The target is human abasic site processing protein HMCES.

Target sequence: CGRTSCHLPRDVLTRACAYQDRRGQQRLPEWRDPDKYCPSYNKSPQSNSPVLLSRLHFEKDADSSERIIAPMRWGLVPSWFKESDPSKLQFNTTNCRSDTVMEKRSFKVPLGKGRRCVVLADGFYEWQRCQGTNQRQPYFIYFPQIKTEKSGSIGAADSPENWEKVWDNWRLLTMAGIFDCWEPPEGGDVLYSYTIITVDSCKGLSDIHHRMPAILDGEEAVSKWLDFGEVSTQEALKLIHPTENITFHAVSSVVNNSRNNTPECLAPV

Starting nanobody, numbered sequentially along the chain: EVQLVESGGRLVRTGGSLRLSCAASGFTFSTYAMGWFRQAPGKEREVVAAISWSGGITWHADFVKGRFTISRDNAKNTVYLQMNSLKPEDTAVYYCAARSYRLYDSPKEYDYWGQGTQVTVSS

Folding the sequences together gives this model.
Amino acid sequence: CGRTSCHLPRDVLTRACAYQDRRGQQRLPEWRDPDKYCPSYNKSPQSNSPVLLSRLHFEKDADSSERIIAPMRWGLVPSWFKESDPSKLQFNTTNCRSDTVMEKRSFKVPLGKGRRCVVLADGFYEWQRCQGTNQRQPYFIYFPQIKTEKSGSIGAADSPENWEKVWDNWRLLTMAGIFDCWEPPEGGDVLYSYTIITVDSCKGLSDIHHRMPAILDGEEAVSKWLDFGEVSTQEALKLIHPTENITFHAVSSVVNNSRNNTPECLAPV
Amino acid sequence: EVQLVESGGRLVRTGGSLRLSCAASGFTFSTYAMGWFRQAPGKEREVVAAISWSGGITWHADFVKGRFTISRDNAKNTVYLQMNSLKPEDTAVYYCAARSYRLYDSPKEYDYWGQGTQVTVSS
């Protein structure tokens, strides 16, 4: 998983993240650093994307079931990294394999500190490789959506009415992540960055790609992954598995160039 | 203190029309999606129609498309179900339900429920 769409305006995104805390109170997540949110149909590693995490990471004695939403850098920068430029990290932290997470220092250490997050997206892209050809077919992959009245066309040349009909009720993809906090050696703000945990693909996706992000399907899974105050690392890791509750459609090669940020990136072909 | 109160259920003849109302109080109505559900004796509760918090998105079950219309009036804190071309199989207790912002097609996703209003459609 190395490309996502996360294009909703902040207010629409926040409403899509409405949740109940452990006491049953309806809440919206509280933003941190909202000005760093950069919506796009075509997000790549090193860009910022919003994640959910427990309020307890920021406030002593906070209710660990309450959620913060914050943009973080995609591509985990370990707290021990010594160079001044994160792009000089000599290994790829875009993804973290679930079968080796407890063997890799870059992921084991922050996981042990309870630094679990939920990575938000409209969905993700994967490229299907065909034997004997240079062509790769991109697909947009997402949760099944409720088909509402006058369903808009995903990715059509947008009117506000079409956009609203597709996206105002969109179920966001929720992926399991690990984050870390890095203090630049020359000073400045702490850098929050994340990796997406991956698993073997479910049967429905195996013809497209052999790996998929670890998807947290439903509020129970999301709450348990986030709640490092009440849910141990060992219990949380039981949430990490493939899911068949996923759908997809083929898209054009417009998405191949990460500079293209248009609805055509995810439009069905 | 959250209350959803359905009204308008009664006996009607096949082919008739009926309008159900649900008055809401105890929460900020304009931030909630609303749904109409029904339950016939011996059957599971099923979604009939749903409407988003703003009213901009609606959903109707296939068995009522073209016959029932959900709507809302945020100024009056009320959601409606206009029921036309009624059939005996529409006989059920009809419930109104609410959840934050987005509509869903499953009863388990809704947090607040009314007590229901009986609709009976005679042959």

All structures and binding outcomes here are computed, not measured.

The first design makes the replacements L103Q+D111S in the binder's CDR3. Leu103 rests against target Ile146 and Asn169 and hydrogen-bonds to the latter through its backbone, while Asp111 hydrogen-bonds to target Gln26. With the starting nanobody as the baseline, the pair sharply lowers predicted affinity. The binder can no longer be placed reliably. Putting a polar amide beside a hydrophobic isoleucine may be costly, but either replacement could be responsible. The start remains the running best.

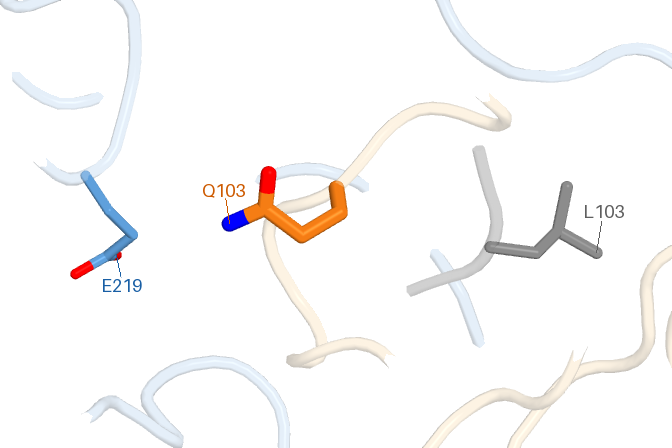
L103Q near target Glu219, with the old binder laid onto the new pose, the old side chain gray, the new one orange and the target blue. Dashes in these pictures mark polar contacts in a single prediction; the text goes by what most predictions agree on, which may be fewer bonds.

Next comes T31E+R102Q. Thr31 in CDR1 has no consistent partner, while Arg102 in CDR3 lies against target Ala16 and Asn169 and hydrogen-bonds to the backbones of Ala16 and Trp170. The model says the pair strengthens the interface, and it becomes the running best. Glu31 also finds no partner. Gln102 keeps its predecessor's contacts except the Ala16 hydrogen bond, and CDR2 gains contacts with target Lys165 and Glu149. A neutral amide may sit more comfortably near target Arg15 and Arg171, though its effect is not isolated.

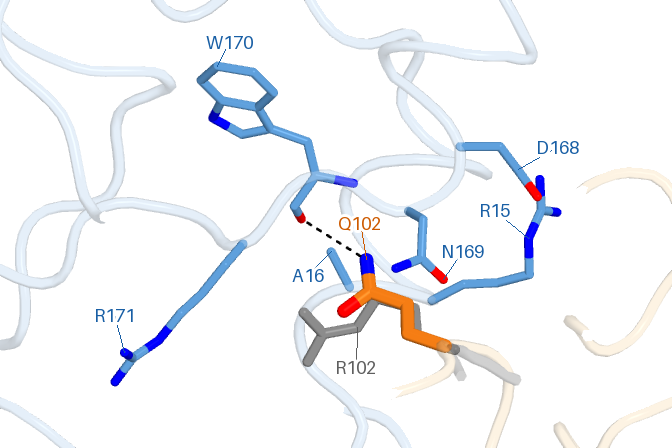
R102Q among target Arg15, Ala16, Asn169, Trp170 and Arg171.

W59Y+L103I changes CDR2's Trp59 and CDR3's Leu103, which both lean on target Ile146. If tested, this design should come out about level with the running best, and it is set aside. Both new residues still touch Ile146, and Ile103 also reaches target Thr148. CDR2 gains contacts with target Ser151 but loses some with Lys165 and Asp168, possibly an even trade.

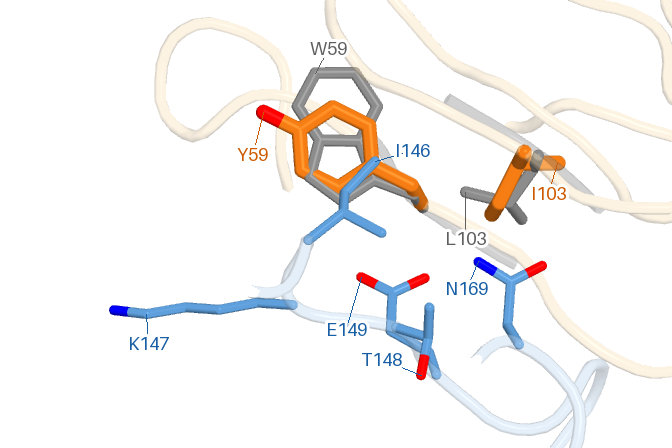
L103I and W59Y beside target Ile146, Thr148 and Asn169.

In W53H+Y101W+Q102N, CDR2 and CDR3 again change together. Trp53 touches target Arg15 and hydrogen-bonds to Asp168, Tyr101 covers target Arg15, Ala18 and Leu28, and Gln102 meets target Ala16, Asn169 and Trp170. Assuming the binder acquires all three, the complex is predicted to be far less stable, and they are dropped. No dependable binding arrangement emerges, so contacts cannot identify the cause. Resizing both rings around Arg15 could spoil the fit, as could shortening the amide that reaches Trp170.

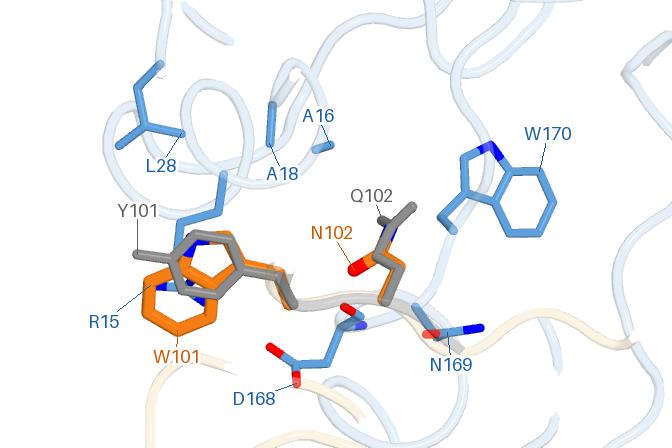
Q102N and Y101W with target Arg15, Ala16, Leu28, Asn169 and Trp170.

S106R replaces a CDR3 serine that makes no lasting contact. Compared with the running best, it keeps predicted affinity near baseline and is not retained. Arg106 approaches target Arg171, another positive charge, and some CDR2 contacts disappear. Any repulsion appears tolerable.

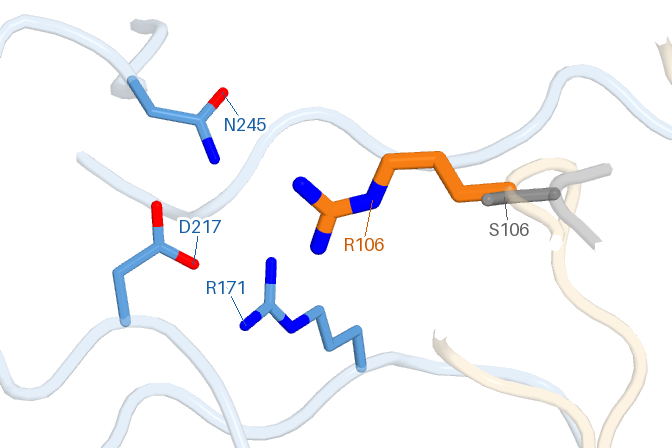
S106R with target Arg171, Asp217 and Asn245.

W59Y now appears alone. Trp59 touches target Ile146, and its backbone hydrogen-bonds to target Glu149. The model says the interface stays about as strong, so the running best stands. Tyr59 preserves both interactions, although neighboring binder residues lose some of theirs. Either aromatic side chain seems able to cover Ile146.

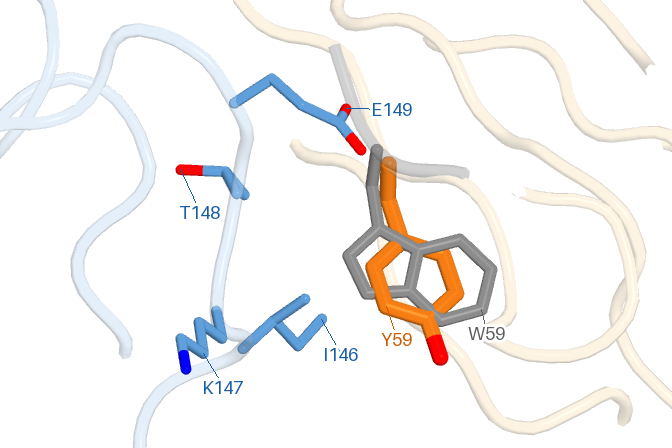
W59Y alongside target Ile146 through Glu149.

The next design combines W59Y+L103F+D111N. Trp59 and Leu103 share target Ile146, while Asp111 touches target Gln20 and hydrogen-bonds to Gln26. If tested, it is expected to come out ahead, and it becomes the running best. Tyr59 stays on Ile146, and Phe103 spans target Ile146, Thr148 and Asn169. Asn111 touches and hydrogen-bonds to both glutamines, and binder Lys65 forms a salt bridge with target Glu149. Since W59Y alone changes little, the gain plausibly comes from the broad ring at 103, from an amide at 111 that both donates and accepts hydrogen bonds, or from both.

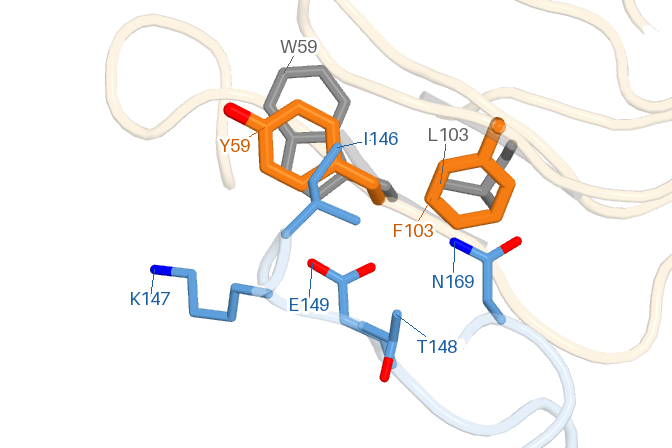
L103F and W59Y with target Ile146, Thr148, Glu149 and Asn169.

E31T+S54R+Y59W restores two starting residues and adds an arginine to CDR2. Glu31 and Ser54 have no regular partners, and Tyr59 touches target Ile146. Relative to the running best, the set slightly lowers predicted affinity and is discarded. Thr31 and Arg54 remain unengaged, while Trp59 keeps Ile146 and hydrogen-bonds to the backbone of target Lys147. Losing the salt bridge from binder Lys65 and the packing of Asn111 against target Gln20 may contribute to the dip.

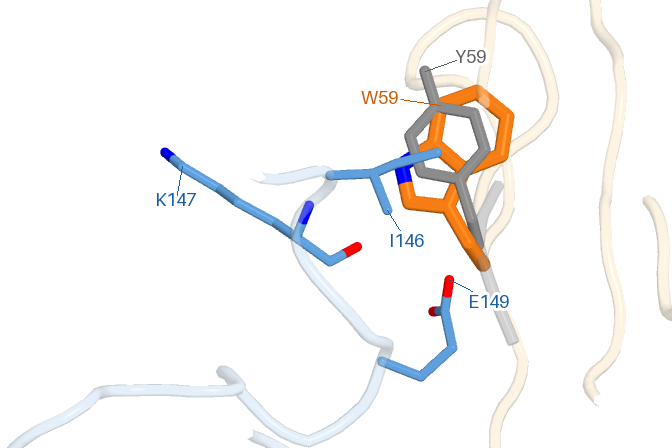
Y59W beside target Ile146, Lys147 and Glu149.

T28D+E31T+S54R alters Thr28 and Glu31 in CDR1 and Ser54 in CDR2, none of which consistently meets the target. The model says interface strength is essentially unchanged, and the running best stays. Asp28 and Thr31 find no partners, and Arg54 only grazes target Glu161 and Glu164. Some contacts with target Gln26 fade elsewhere. Opposite charges probably offer little when they meet so loosely.

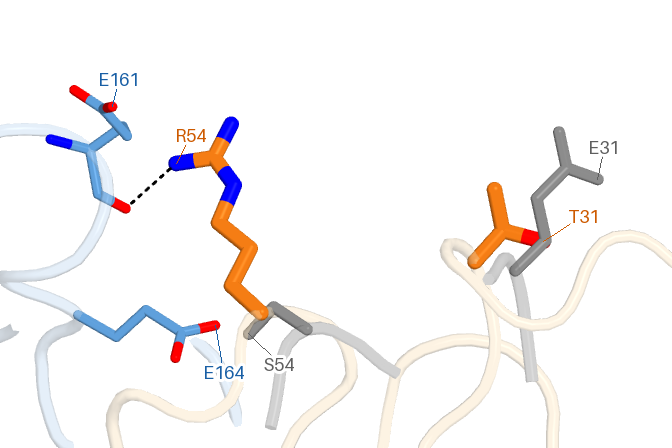
S54R and E31T with target Glu161 and Glu164.

W53Y exchanges the CDR2 ring that lies against target Arg15. If tested, it should finish roughly level with the running best, and it is not carried forward. Tyr53 keeps that packing and adds a hydrogen bond to Arg15, but other contacts lapse, including the salt bridge from binder Lys65. A new hydrogen bond need not bring a net gain.

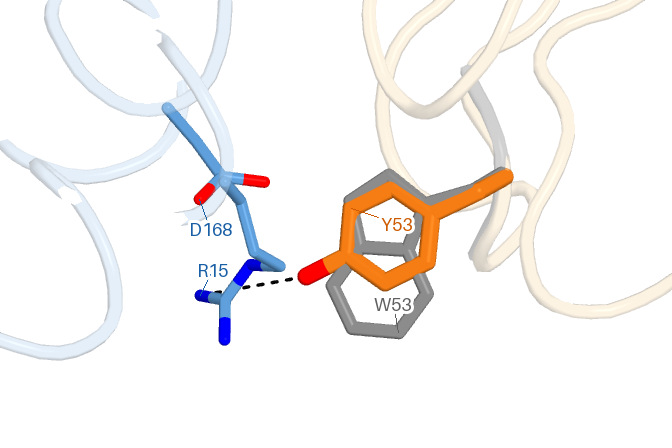
W53Y with target Arg15 and Asp168.

S54H+T58E+D105S+S106R spans CDR2 and CDR3. Ser54 and Ser106 lack stable contacts, Thr58 hydrogen-bonds to target Glu149 through both backbone and side chain, and Asp105 rests on target Ile146. With these replacements, the complex is predicted to be more stable, making this the running best. His54 hydrogen-bonds to target Asp168, Glu58 keeps only the backbone pairing, and Ser105 just brushes Ile146. Arg106 is again near target Arg171 but now forms a salt bridge with Asp217. The new polar links may help, as may removing a charge from beside Ile146, but their shares cannot be separated here.

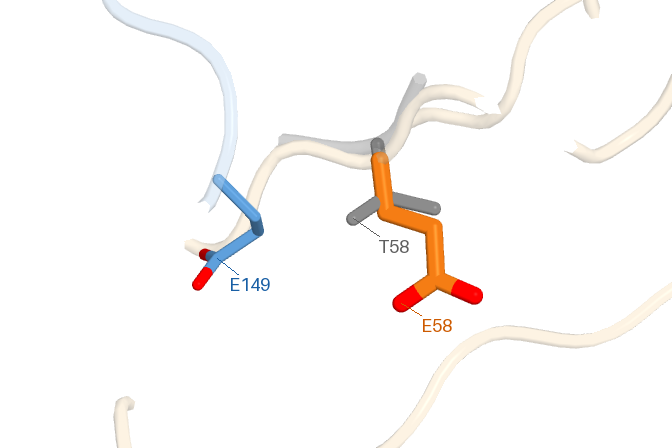
T58E beside target Glu149.

E31T+F103I changes the unengaged Glu31 and the ring covering target Ile146, Thr148 and Asn169. Against the running best, the pair holds predicted affinity near baseline and is not adopted. Ile103 keeps the backbone hydrogen bond to Asn169 but nestles only against Ile146. Thr31 now hydrogen-bonds to target Gln26, which may offset the reduced coverage.

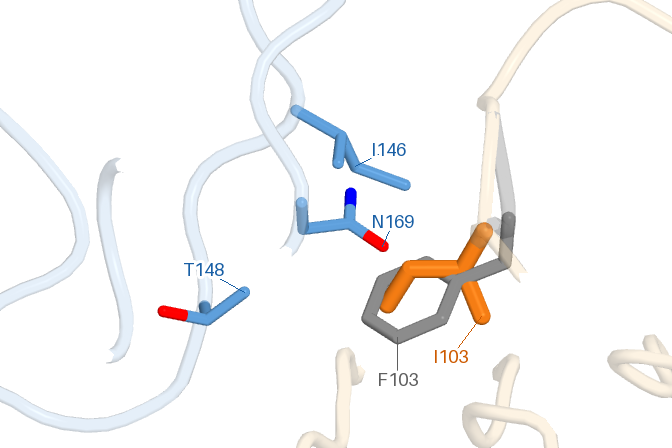
F103I with target Ile146, Thr148 and Asn169.

F103I by itself removes the same ring from that patch while leaving Glu31 in place. The model says it weakens the interface, so Phe103 stays. Ile103 again gives up packing against target Thr148 and Asn169, suggesting that phenylalanine's breadth matters. The comparison also implies that Thr31 compensates in the previous design, although it makes no lasting contact in earlier ones.

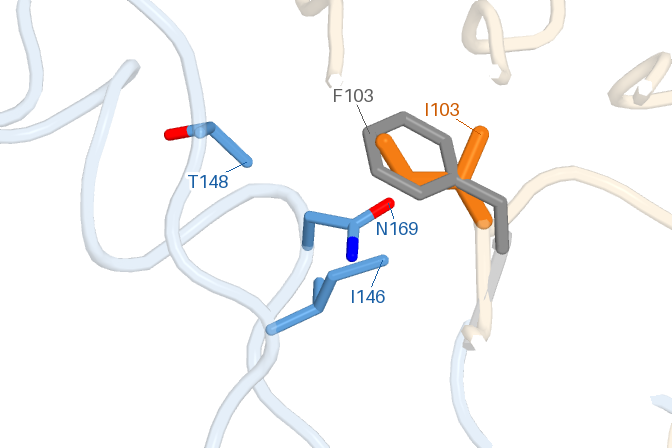
F103I alone, beside target Ile146, Thr148 and Asn169.

In E58T+S100P, the outgoing Glu58 pairs backbones with target Glu149, and CDR3's Ser100 hydrogen-bonds to target Gln26. Assuming the binder acquires both, the modelled complex is about as stable as before, and neither is kept. Thr58 retains the pairing, adds a side-chain hydrogen bond to Glu149 and touches target Ser151. Pro100 settles against target Ala18 and Gln26, perhaps making up for its missing hydroxyl, while binder Tyr101 loses target Leu28.

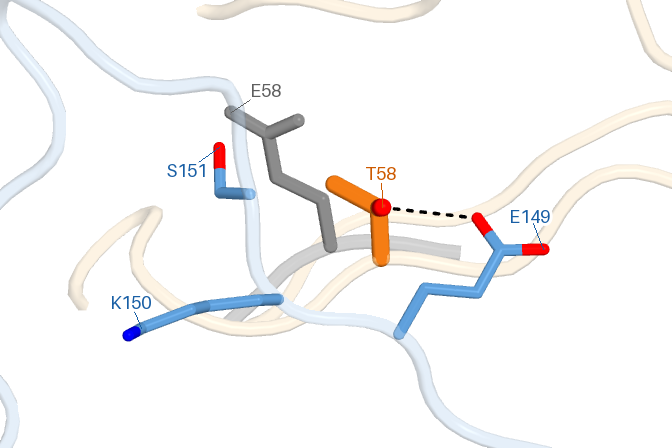
E58T with target Glu149, Lys150 and Ser151.

E58T alone changes only the residue paired with target Glu149. If tested, it should come out about even with the running best, which is retained. The backbone pairing survives and Thr58 touches target Ser151, while binder His60 and Asn111 lose hydrogen bonds to target Glu149 and Gln26, respectively. Position 58 seems to work mainly through its backbone, so T58E probably does not explain the earlier gain.

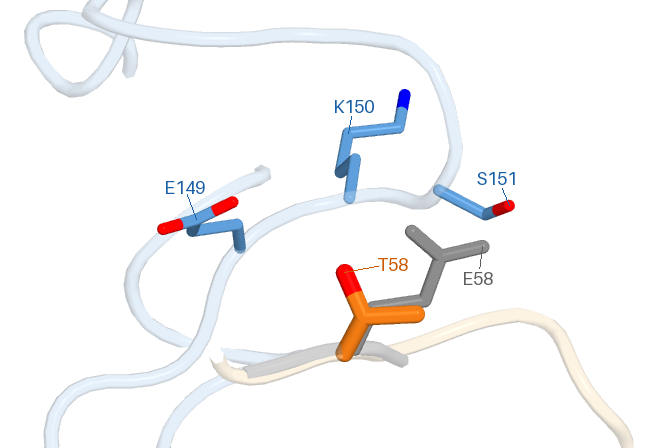
E58T alone, beside target Glu149, Lys150 and Ser151.

The best design overall carries T31E+S54H+T58E+W59Y+R102Q+L103F+D105S+S106R+D111N. Its interface is modelled with confidence, and it is predicted to bind far better than the start.

Final sequence: EVQLVESGGRLVRTGGSLRLSCAASGFTFSEYAMGWFRQAPGKEREVVAAISWHGGIEYHADFVKGRFTISRDNAKNTVYLQMNSLKPEDTAVYYCAARSYQFYSRPKEYNYWGQGTQVTVSS

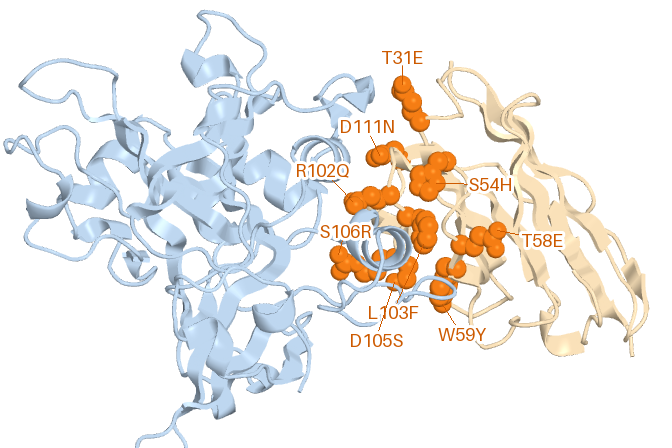
The final complex, with the target pale blue, the binder pale orange and side chains that differ from the start as orange spheres.

The predictions favor a binder that covers target Ile146, Thr148 and Asn169 with a broad hydrophobic side chain. The clearest evidence is at binder position 103, where phenylalanine outperforms isoleucine. Tyrosine and tryptophan both serve at binder position 59, against target Ile146, and at 53, which joins Tyr101 against target Arg15. Binder position 58 pairs backbones with target Glu149 and accepts threonine or glutamate.

Around this core, the favored designs place Gln102 against the target backbone at Asp168 and Trp170, Asn111 by target Gln20 and Gln26, His54 by target Asp168, and Arg106 by target Asp217. Each of these is supported only as part of a combination. The predictions argue against giving up the ring at 103, combining a polar 103 with serine at 111, or reshaping 53, 101 and 102 together, and they show no reward for adding charges that lack a close partner.